Biochemist: A tyrosine in one of the target's helices lies against the binder, with glycines and an alanine close by. The target is an Hpt domain-containing protein from a Planctomycetales bacterium: MFHIPLNDLEGADNMISATIGDSFLYSDLGDDPDYSELIEMFVGDLPRRVEQLLAAKAAEDADQVRVLSHRLRGAAGGYGFPQLTHAAARVEEPLRSDQPLDSITGELDTLIALCQRVRIRSTDKA

The starting design is a 65-residue minibinder: SLPEIIRKFKKRIKVSRNSDYIFDLALRLLKRYKSEEVYEIAKDVLKKRPGKNEELEEEVKKFKQ

In silico complex, binder last:
């Protein structure tokens, strides 16, 4: 019998979510030439910020996760990434309220995944 | 080009009320171009804008000649 149990549908749902989550995030400002170089600088820095978040998560350093999330929340909207602003707020606000880091692991993983899906809209590559 | 980047930066400073964004942009530009003009603008935004950015303050200090 090779029918997959219902529990394996959670795995399929995760793959469907991962497939949908493979959609890249582009700046709302990406078509404006006044912004493109500035956006590229922000996007080019995101891998460094992700490394810092992952290190702080592994160290269970809630204060550092809060600080890093605050910085992303504050800056990302200006570069045209409101989804990063919202995801960063969902990490920062509980930690400002002294909730433990392990209570917001899902929100932190979501923020990291969103940062990793940010791309520069490249009209030259099309 | 650096002159175009500086023009874009000044435009963002004029229109944006988001100080965290302006501080981050100043920091990125100062690190990348190490320009005297960017340095002067970064000092000005730190002085005039509400809030703080420790990374930018450190980068401005490092720029001393």
């Amino acid at each position: 019998m090779f029918h997959i149990p219902l529990n394996d549908l959670e795995g399929a749902d995760n793959m469907i979510s991962a497939t949908i989550g493979d959609s890249f995030l582009y700046s709302d400002l990406g078509d404006d030439p006044d912004y493109s170089e500035l956006i590229e600088m922000f996007v080019g820095d995101l891998p460094r910020r992700v490394e810092q978040l992952l290190a702080a998560k592994a160290a269970e350093d809630a204060d550092q996760v809060r600080v890093l999330s605050h910085r992303l929340r504050g800056a990302a909207g200006g570069y045209g990434f409101p989804q990063l602003t919202h995801a960063a707020a969902r990490v920062e606000e509980p930690l400002r309220s002294d909730q433990p880091l392990d209570s917001i692991t899902g929100e932190l993983d979501t923020l990291i995944a969103l940062c990793q899906r940010v791309r520069i809209r490249s009209t030259d590559k099309a | 080009s650096l002159p175009e980047i500086i023009r874009k930066f000044k435009k963002r400073i004029k229109v944006s009320r988001n100080s965290d964004y302006i501080f981050d942009l100043a920091l990125r530009l100062l690190k990348r171009y190490k320009s005297e003009e960017v340095y002067e603008i970064a000092k000005d935004v730190l002085k005039k804008r509400p809030g703080k950015n420790e990374e930018l303050e450190e980068e401005v200090k490092k720029f001393k000649q």

Structural biologist: That is the target's Tyr79. Every structure and binding outcome here is computed, not measured.

Biochemist: What happens with histidine in place of the binder's Asp20 and glutamine in place of Glu55?

Structural biologist: The mutant is predicted to bind far more weakly. Asp20 rested against target Gly74, and Glu55 formed a salt bridge with target Arg71. No reliable pose emerges, so either the bulkier ring or the lost charges could be responsible.

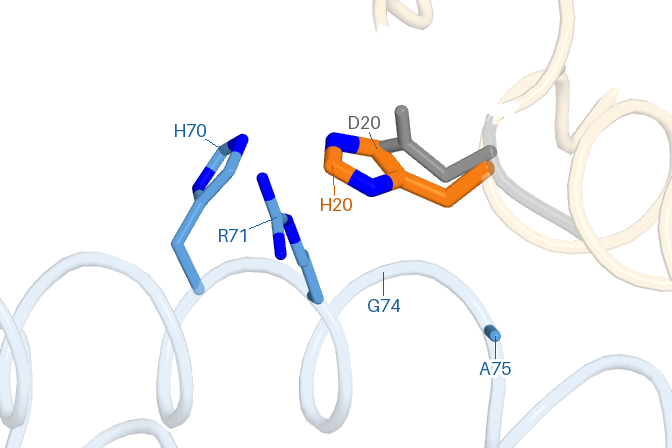
Histidine in place of Asp20, overlaid on the earlier pose near target Arg71 and Gly74, with the old side chain gray, the new orange and target residues blue. Each close-up shows one of several predicted models, with close polar atoms joined by dashes; the text counts only contacts that most of the models share.

Biochemist: And histidine in place of Arg7, in the first helix?

Structural biologist: It ranks worse. Arginine paired with Asp34 in a target loop, whereas histidine, shorter and mostly neutral, makes no lasting contact.

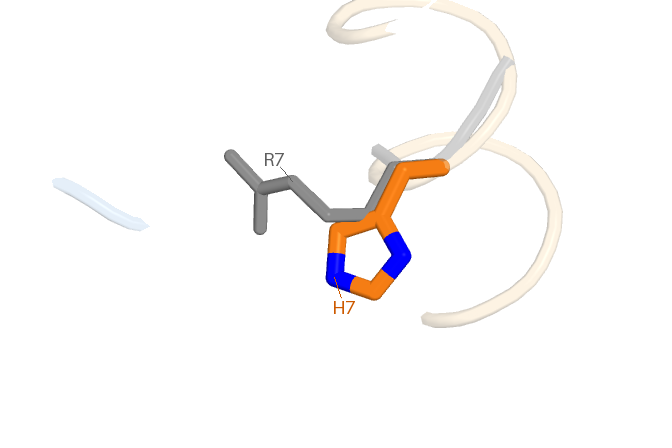
Histidine in place of Arg7, with the old binder overlaid on the new pose and no target residue close enough to draw.

Biochemist: Glutamine in place of Arg28, with lysine in place of Glu58?

Structural biologist: This is predicted to improve binding and becomes the current lead. Arg28, in the second helix, paired with target Asp45 but sat near the target's positive Arg48 and Arg49. Glutamine still packs against Met41 and Asp45 and hydrogen-bonds to the latter, plausibly with less repulsion. The binder's Lys31 gains a salt bridge to Asp45. Position 58 has no steady contact either way, and this pair cannot apportion credit.

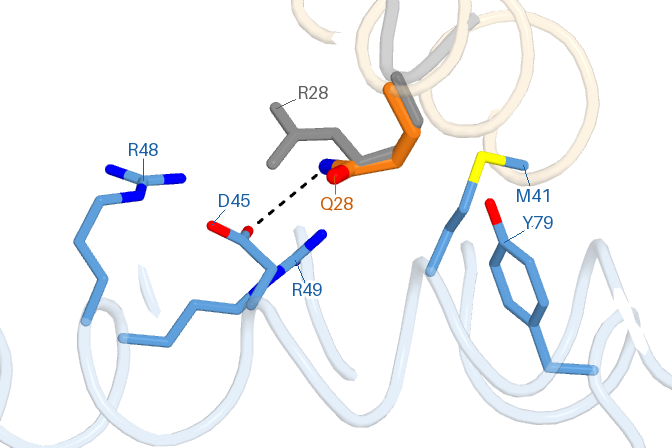
Glutamine in place of Arg28, beside target Met41, Asp45, Arg48 and Arg49.

Biochemist: What about phenylalanine in place of Gln28?

Structural biologist: The predicted effect is strongly negative. The ring still meets Met41 and Asp45, but the hydrogen bond and Lys31's salt bridge disappear. A rigid aromatic may fit poorly here.

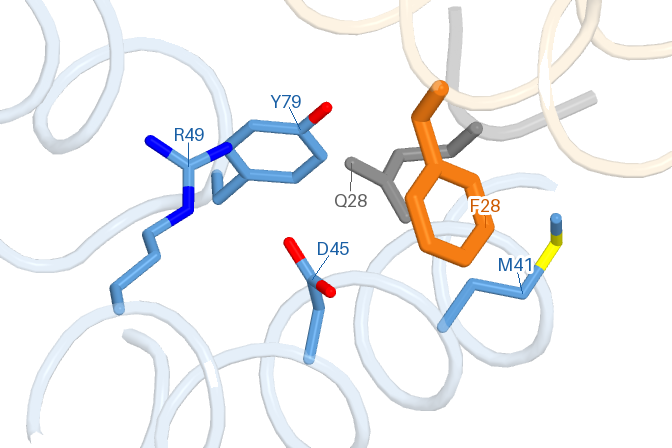
Phenylalanine in place of Gln28, near target Met41 and Asp45.

Biochemist: And arginine back in place of Gln28?

Structural biologist: It ranks far worse. Arginine pairs with Asp45 but again approaches Arg48 and Arg49, and it leaves Met41. The binder's salt bridges from Lys31 to Asp45 and Glu55 to Arg48 also go. Since Lys58 is still present, this supports glutamine as the source of the earlier gain.

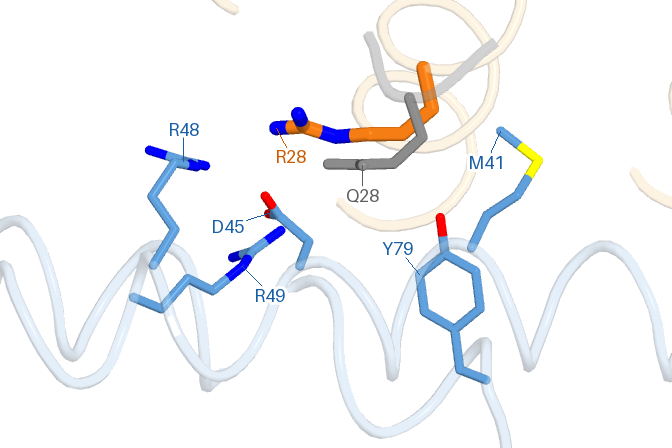
Arginine in place of Gln28, near target Asp45, Arg48 and Arg49.

Biochemist: Phenylalanine in place of Tyr21, in the same helix?

Structural biologist: This mutant is predicted to bind more tightly and takes over as the current lead. Both rings lie against target Gly78 and Tyr79, so the contacts don't explain the gain. Perhaps the hydroxyl was costly to bury.

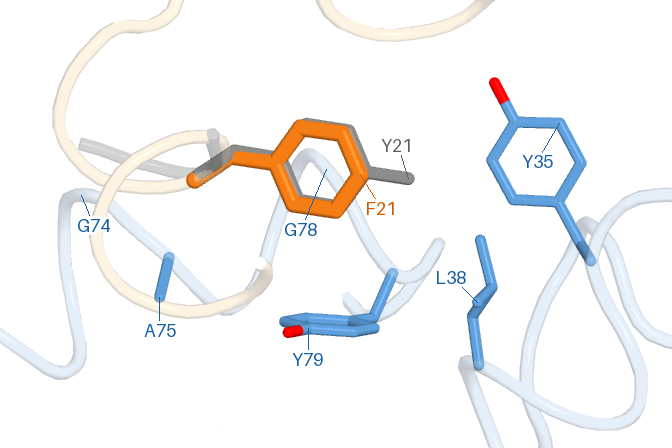
Phenylalanine in place of Tyr21, against target Gly78 and Tyr79.

Biochemist: Serine in place of Asp24, with methionine in place of Glu54?

Structural biologist: That is expected to be a much weaker binder, with no dependable pose. Asp24 formed a salt bridge with target Arg49, hydrogen-bonded to Tyr79, and packed against it and Ala75. Glu54 only grazed Arg71, so I suspect position 24.

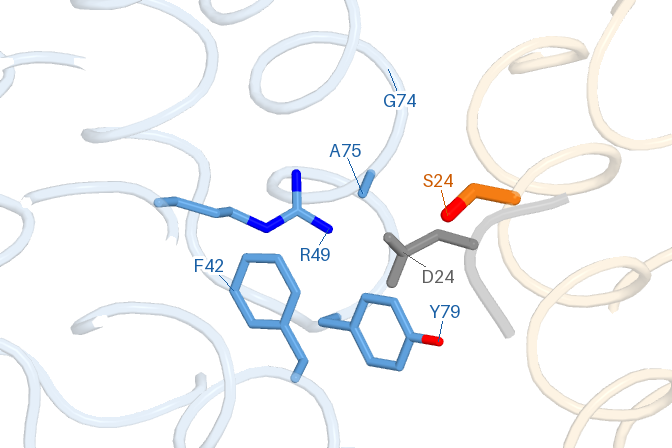
Serine in place of Asp24, near target Arg49, Ala75 and Tyr79.

Biochemist: Methionine in place of Phe23, with glutamate in place of Lys43?

Structural biologist: The predicted effect is positive, and both join the current lead. These positions, in the second and third helices, make no steady target contact before or after, so the contacts explain nothing and neither substitution can be singled out.

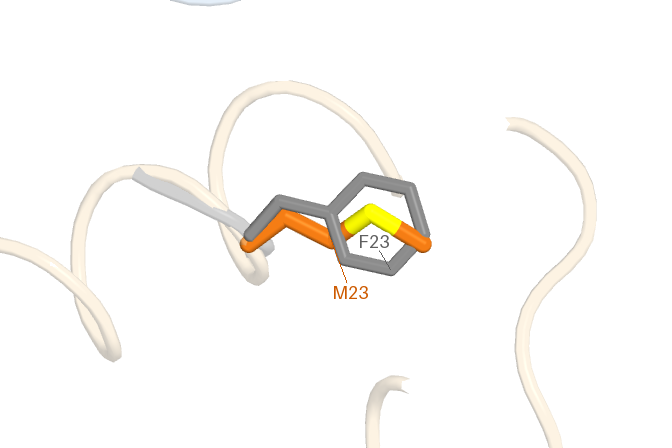
Methionine in place of Phe23, with no target residue close enough to draw.

Biochemist: Alanine in place of Leu27, with lysine in place of Arg32?

Structural biologist: The pair is predicted to impair binding. Arg32 lay against target Met41 and hydrogen-bonded to its backbone, while lysine only brushes it. Position 27 stays off the interface. The binder's Asp24 also stops packing against Tyr79, although Arg12 gains a hydrogen bond to the backbone of target Asp34.

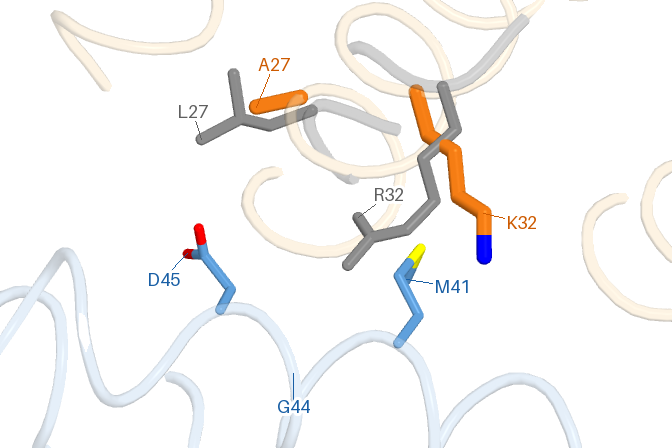
Lysine in place of Arg32 and alanine in place of Leu27, with target Met41, Gly44 and Asp45.

Biochemist: And lysine in place of Arg32 alone?

Structural biologist: That also ranks worse. Lysine keeps the charge and packs against Met41, but loses the backbone hydrogen bond. Arginine's reach and broad guanidinium group probably matter.

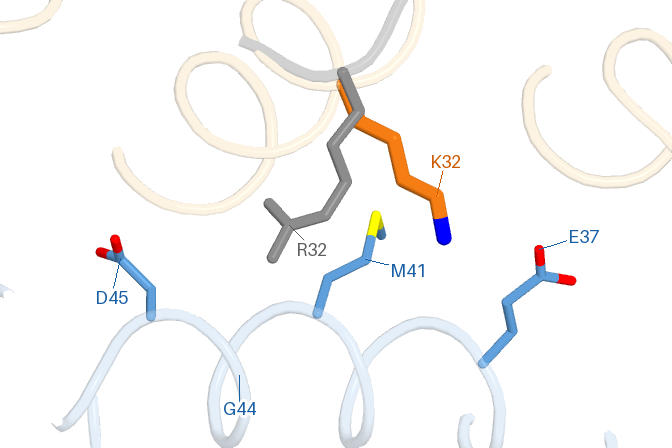
Lysine in place of Arg32, beside target Met41.

Biochemist: Threonine in place of Asp24, with leucine in place of Gln28?

Structural biologist: Binding is predicted to be far weaker, and the pose is uncertain. Threonine cannot form aspartate's salt bridge with Arg49, nor leucine glutamine's hydrogen bond with Asp45. This mutant cannot separate the two.

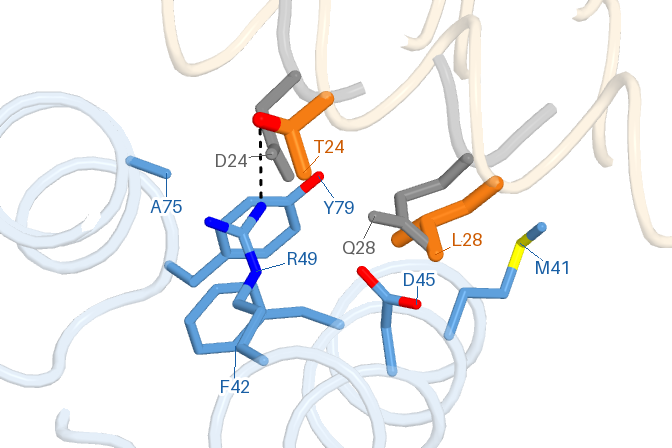
Threonine in place of Asp24 and leucine in place of Gln28, near target Met41, Asp45, Arg49 and Tyr79.

Biochemist: Serine in place of Asn18, in a binder loop, with lysine in place of Arg32?

Structural biologist: It ranks far worse. Lysine again loses the hydrogen bond to Met41. The drop exceeds that of lysine alone, implicating serine too, yet serine keeps asparagine's hydrogen bond to the backbone of target Gly74. The contacts leave the extra cost unexplained.

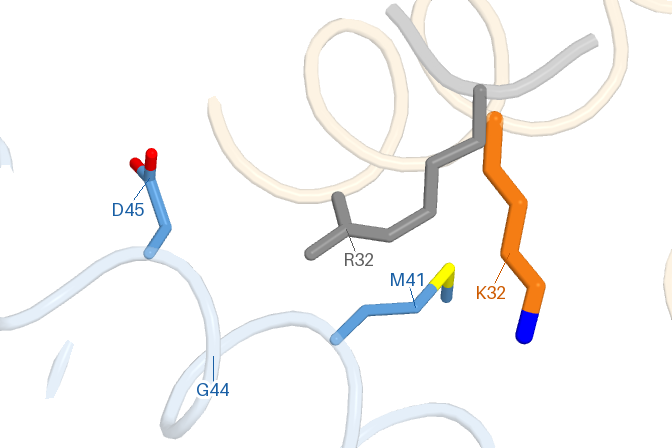
Lysine in place of Arg32 in the double mutant, near target Met41 and Asp45.

Biochemist: What does threonine in place of Asn18 do?

Structural biologist: Its predicted effect is sharply negative. The bond to Gly74 vanishes, and no steady contact replaces it. Asparagine may suit this loop's shape better than either hydroxyl side chain.

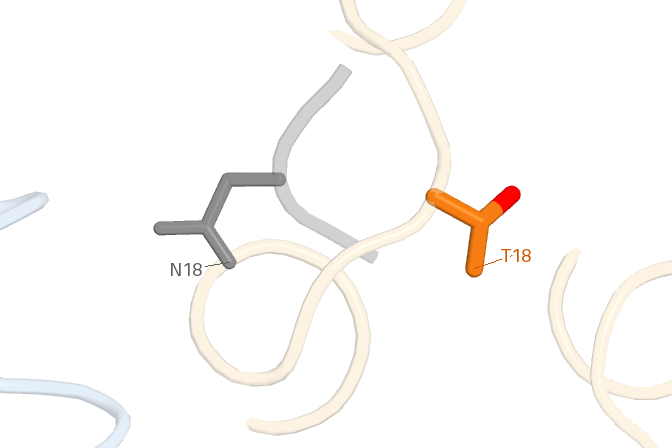
Threonine in place of Asn18, with the old binder overlaid on the new pose and no target residue close enough to draw.

Biochemist: Tryptophan in place of Lys31, with tyrosine in place of Glu55?

Structural biologist: This is expected to be a weaker binder. Tryptophan packs against target Arg48 and removes a like charge from its vicinity, while tyrosine packs against and hydrogen-bonds to Arg71. That apparently doesn't repay losing the salt bridges from Lys31 to Asp45 and from Glu55 to Arg48 and Arg71.

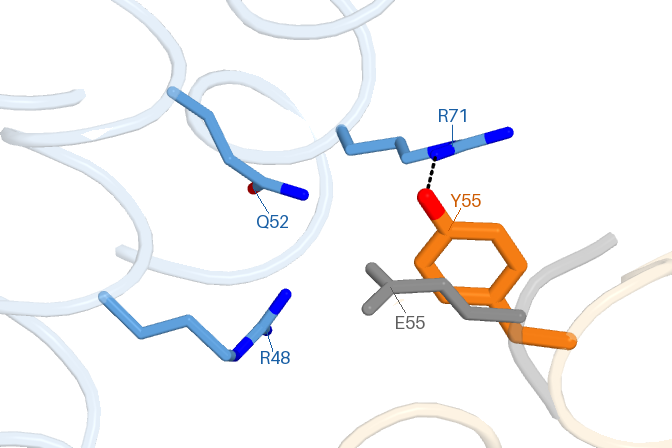
Tyrosine in place of Glu55, near target Arg48, Gln52 and Arg71.

Biochemist: Lysine in place of Arg12, with asparagine in place of Asp20?

Structural biologist: Together they are predicted to impair binding severely. Arg12 hydrogen-bonded to target Tyr35 and packed against it and Leu38; lysine keeps only the Tyr35 packing. Asparagine still rests on Gly74 but lacks aspartate's charge. Either could contribute.

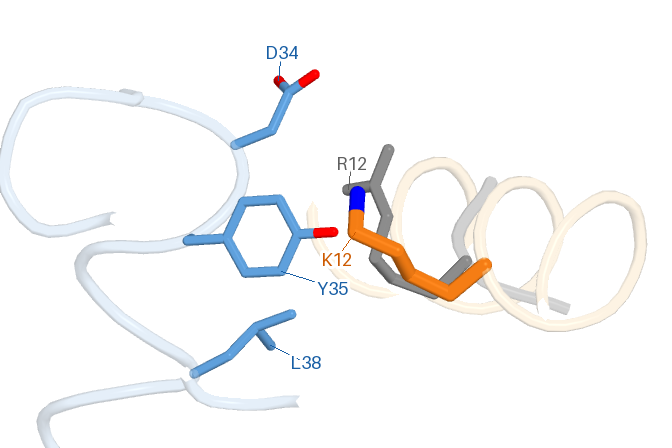
Lysine in place of Arg12, near target Tyr35 and Leu38.

Biochemist: Serine in place of Asp24 by itself?

Structural biologist: It ranks far worse, without a trustworthy pose, so this substitution is damaging on its own. Serine is presumably too short, and lacks the charge, to link target Arg49 and Tyr79.

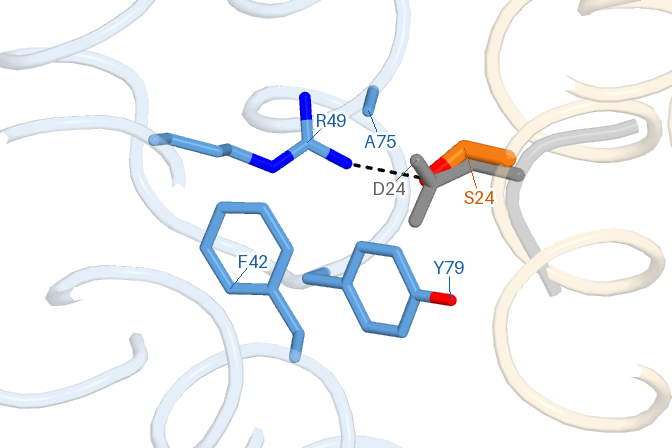
Serine in place of Asp24 alone, near target Arg49 and Tyr79.

Biochemist: Valine in place of Phe21?

Structural biologist: The mutant is predicted to bind much more weakly, and no convincing pose is found. A small, branched side chain probably cannot cover Gly78 and Tyr79 as either aromatic ring did.

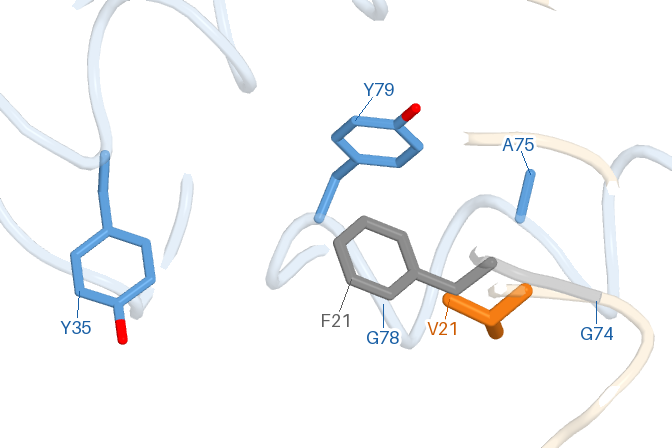
Valine in place of Phe21, near target Gly78 and Tyr79.

Biochemist: Leucine in place of Gln28 by itself?

Structural biologist: It ranks about the same, so the current lead keeps glutamine. Leucine loses the hydrogen bond to Asp45, and Lys31's salt bridge goes, but it retains the packing and reaches target Phe42, which may compensate. Those polar contacts therefore look dispensable, pointing to shape as phenylalanine's problem here and to Thr24 in the earlier pair.

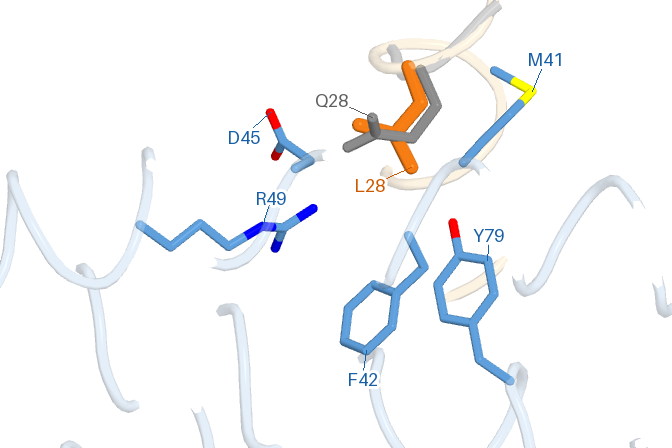
Leucine in place of Gln28, against target Met41, Phe42 and Asp45.

Biochemist: Phenylalanine in place of Arg7, with lysine in place of Leu29?

Structural biologist: The predicted effect is heavily negative, with no reliable pose. In the current lead, Arg7 only skims Asp34, while Leu29 packs against Met41. A charge on that hydrophobic contact is the likelier cause, though it isn't isolated.

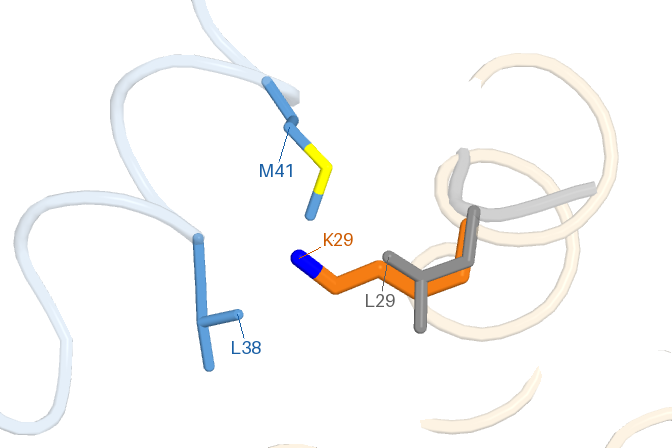
Lysine in place of Leu29, overlaid on the earlier pose near target Leu38 and Met41.

Biochemist: Which design is best overall?

Structural biologist: The one carrying Phe21, Met23, Gln28, Glu43 and Lys58. It is predicted to bind far more tightly than the start, with a confidently modelled interface: SLPEIIRKFKKRIKVSRNSDFIMDLALQLLKRYKSEEVYEIAEDVLKKRPGKNEELEKEVKKFKQ

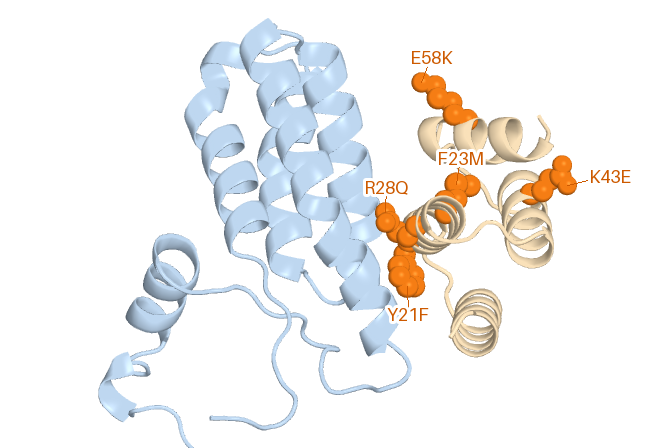
The whole final complex, with the target pale blue, the binder pale orange and side chains that differ from the start as orange spheres.

Biochemist: So what does this target want from a binder?

Structural biologist: The predictions favor a second helix with aspartate at 24, linking target Arg49 and Tyr79, and an aromatic ring at 21, preferably phenylalanine, over Gly78 and Tyr79. Position 28 suits a medium-sized neutral side chain, glutamine or leucine. Arg32 and Asn18 are preferred for hydrogen bonds to the target backbone at Met41 and Gly74.

Less directly, they support keeping the binder's Leu25 and Leu29 against target Leu38 and Met41, Arg12 against Tyr35, Asp20 beside Gly74, and Glu55 facing Arg48 and Arg71, with the first helix's basic residues near Asp34 and Glu37. They disfavor arginine or phenylalanine at 28, small side chains at 21 or 24, histidine at 7, and even mild-looking substitutions at 18 and 32.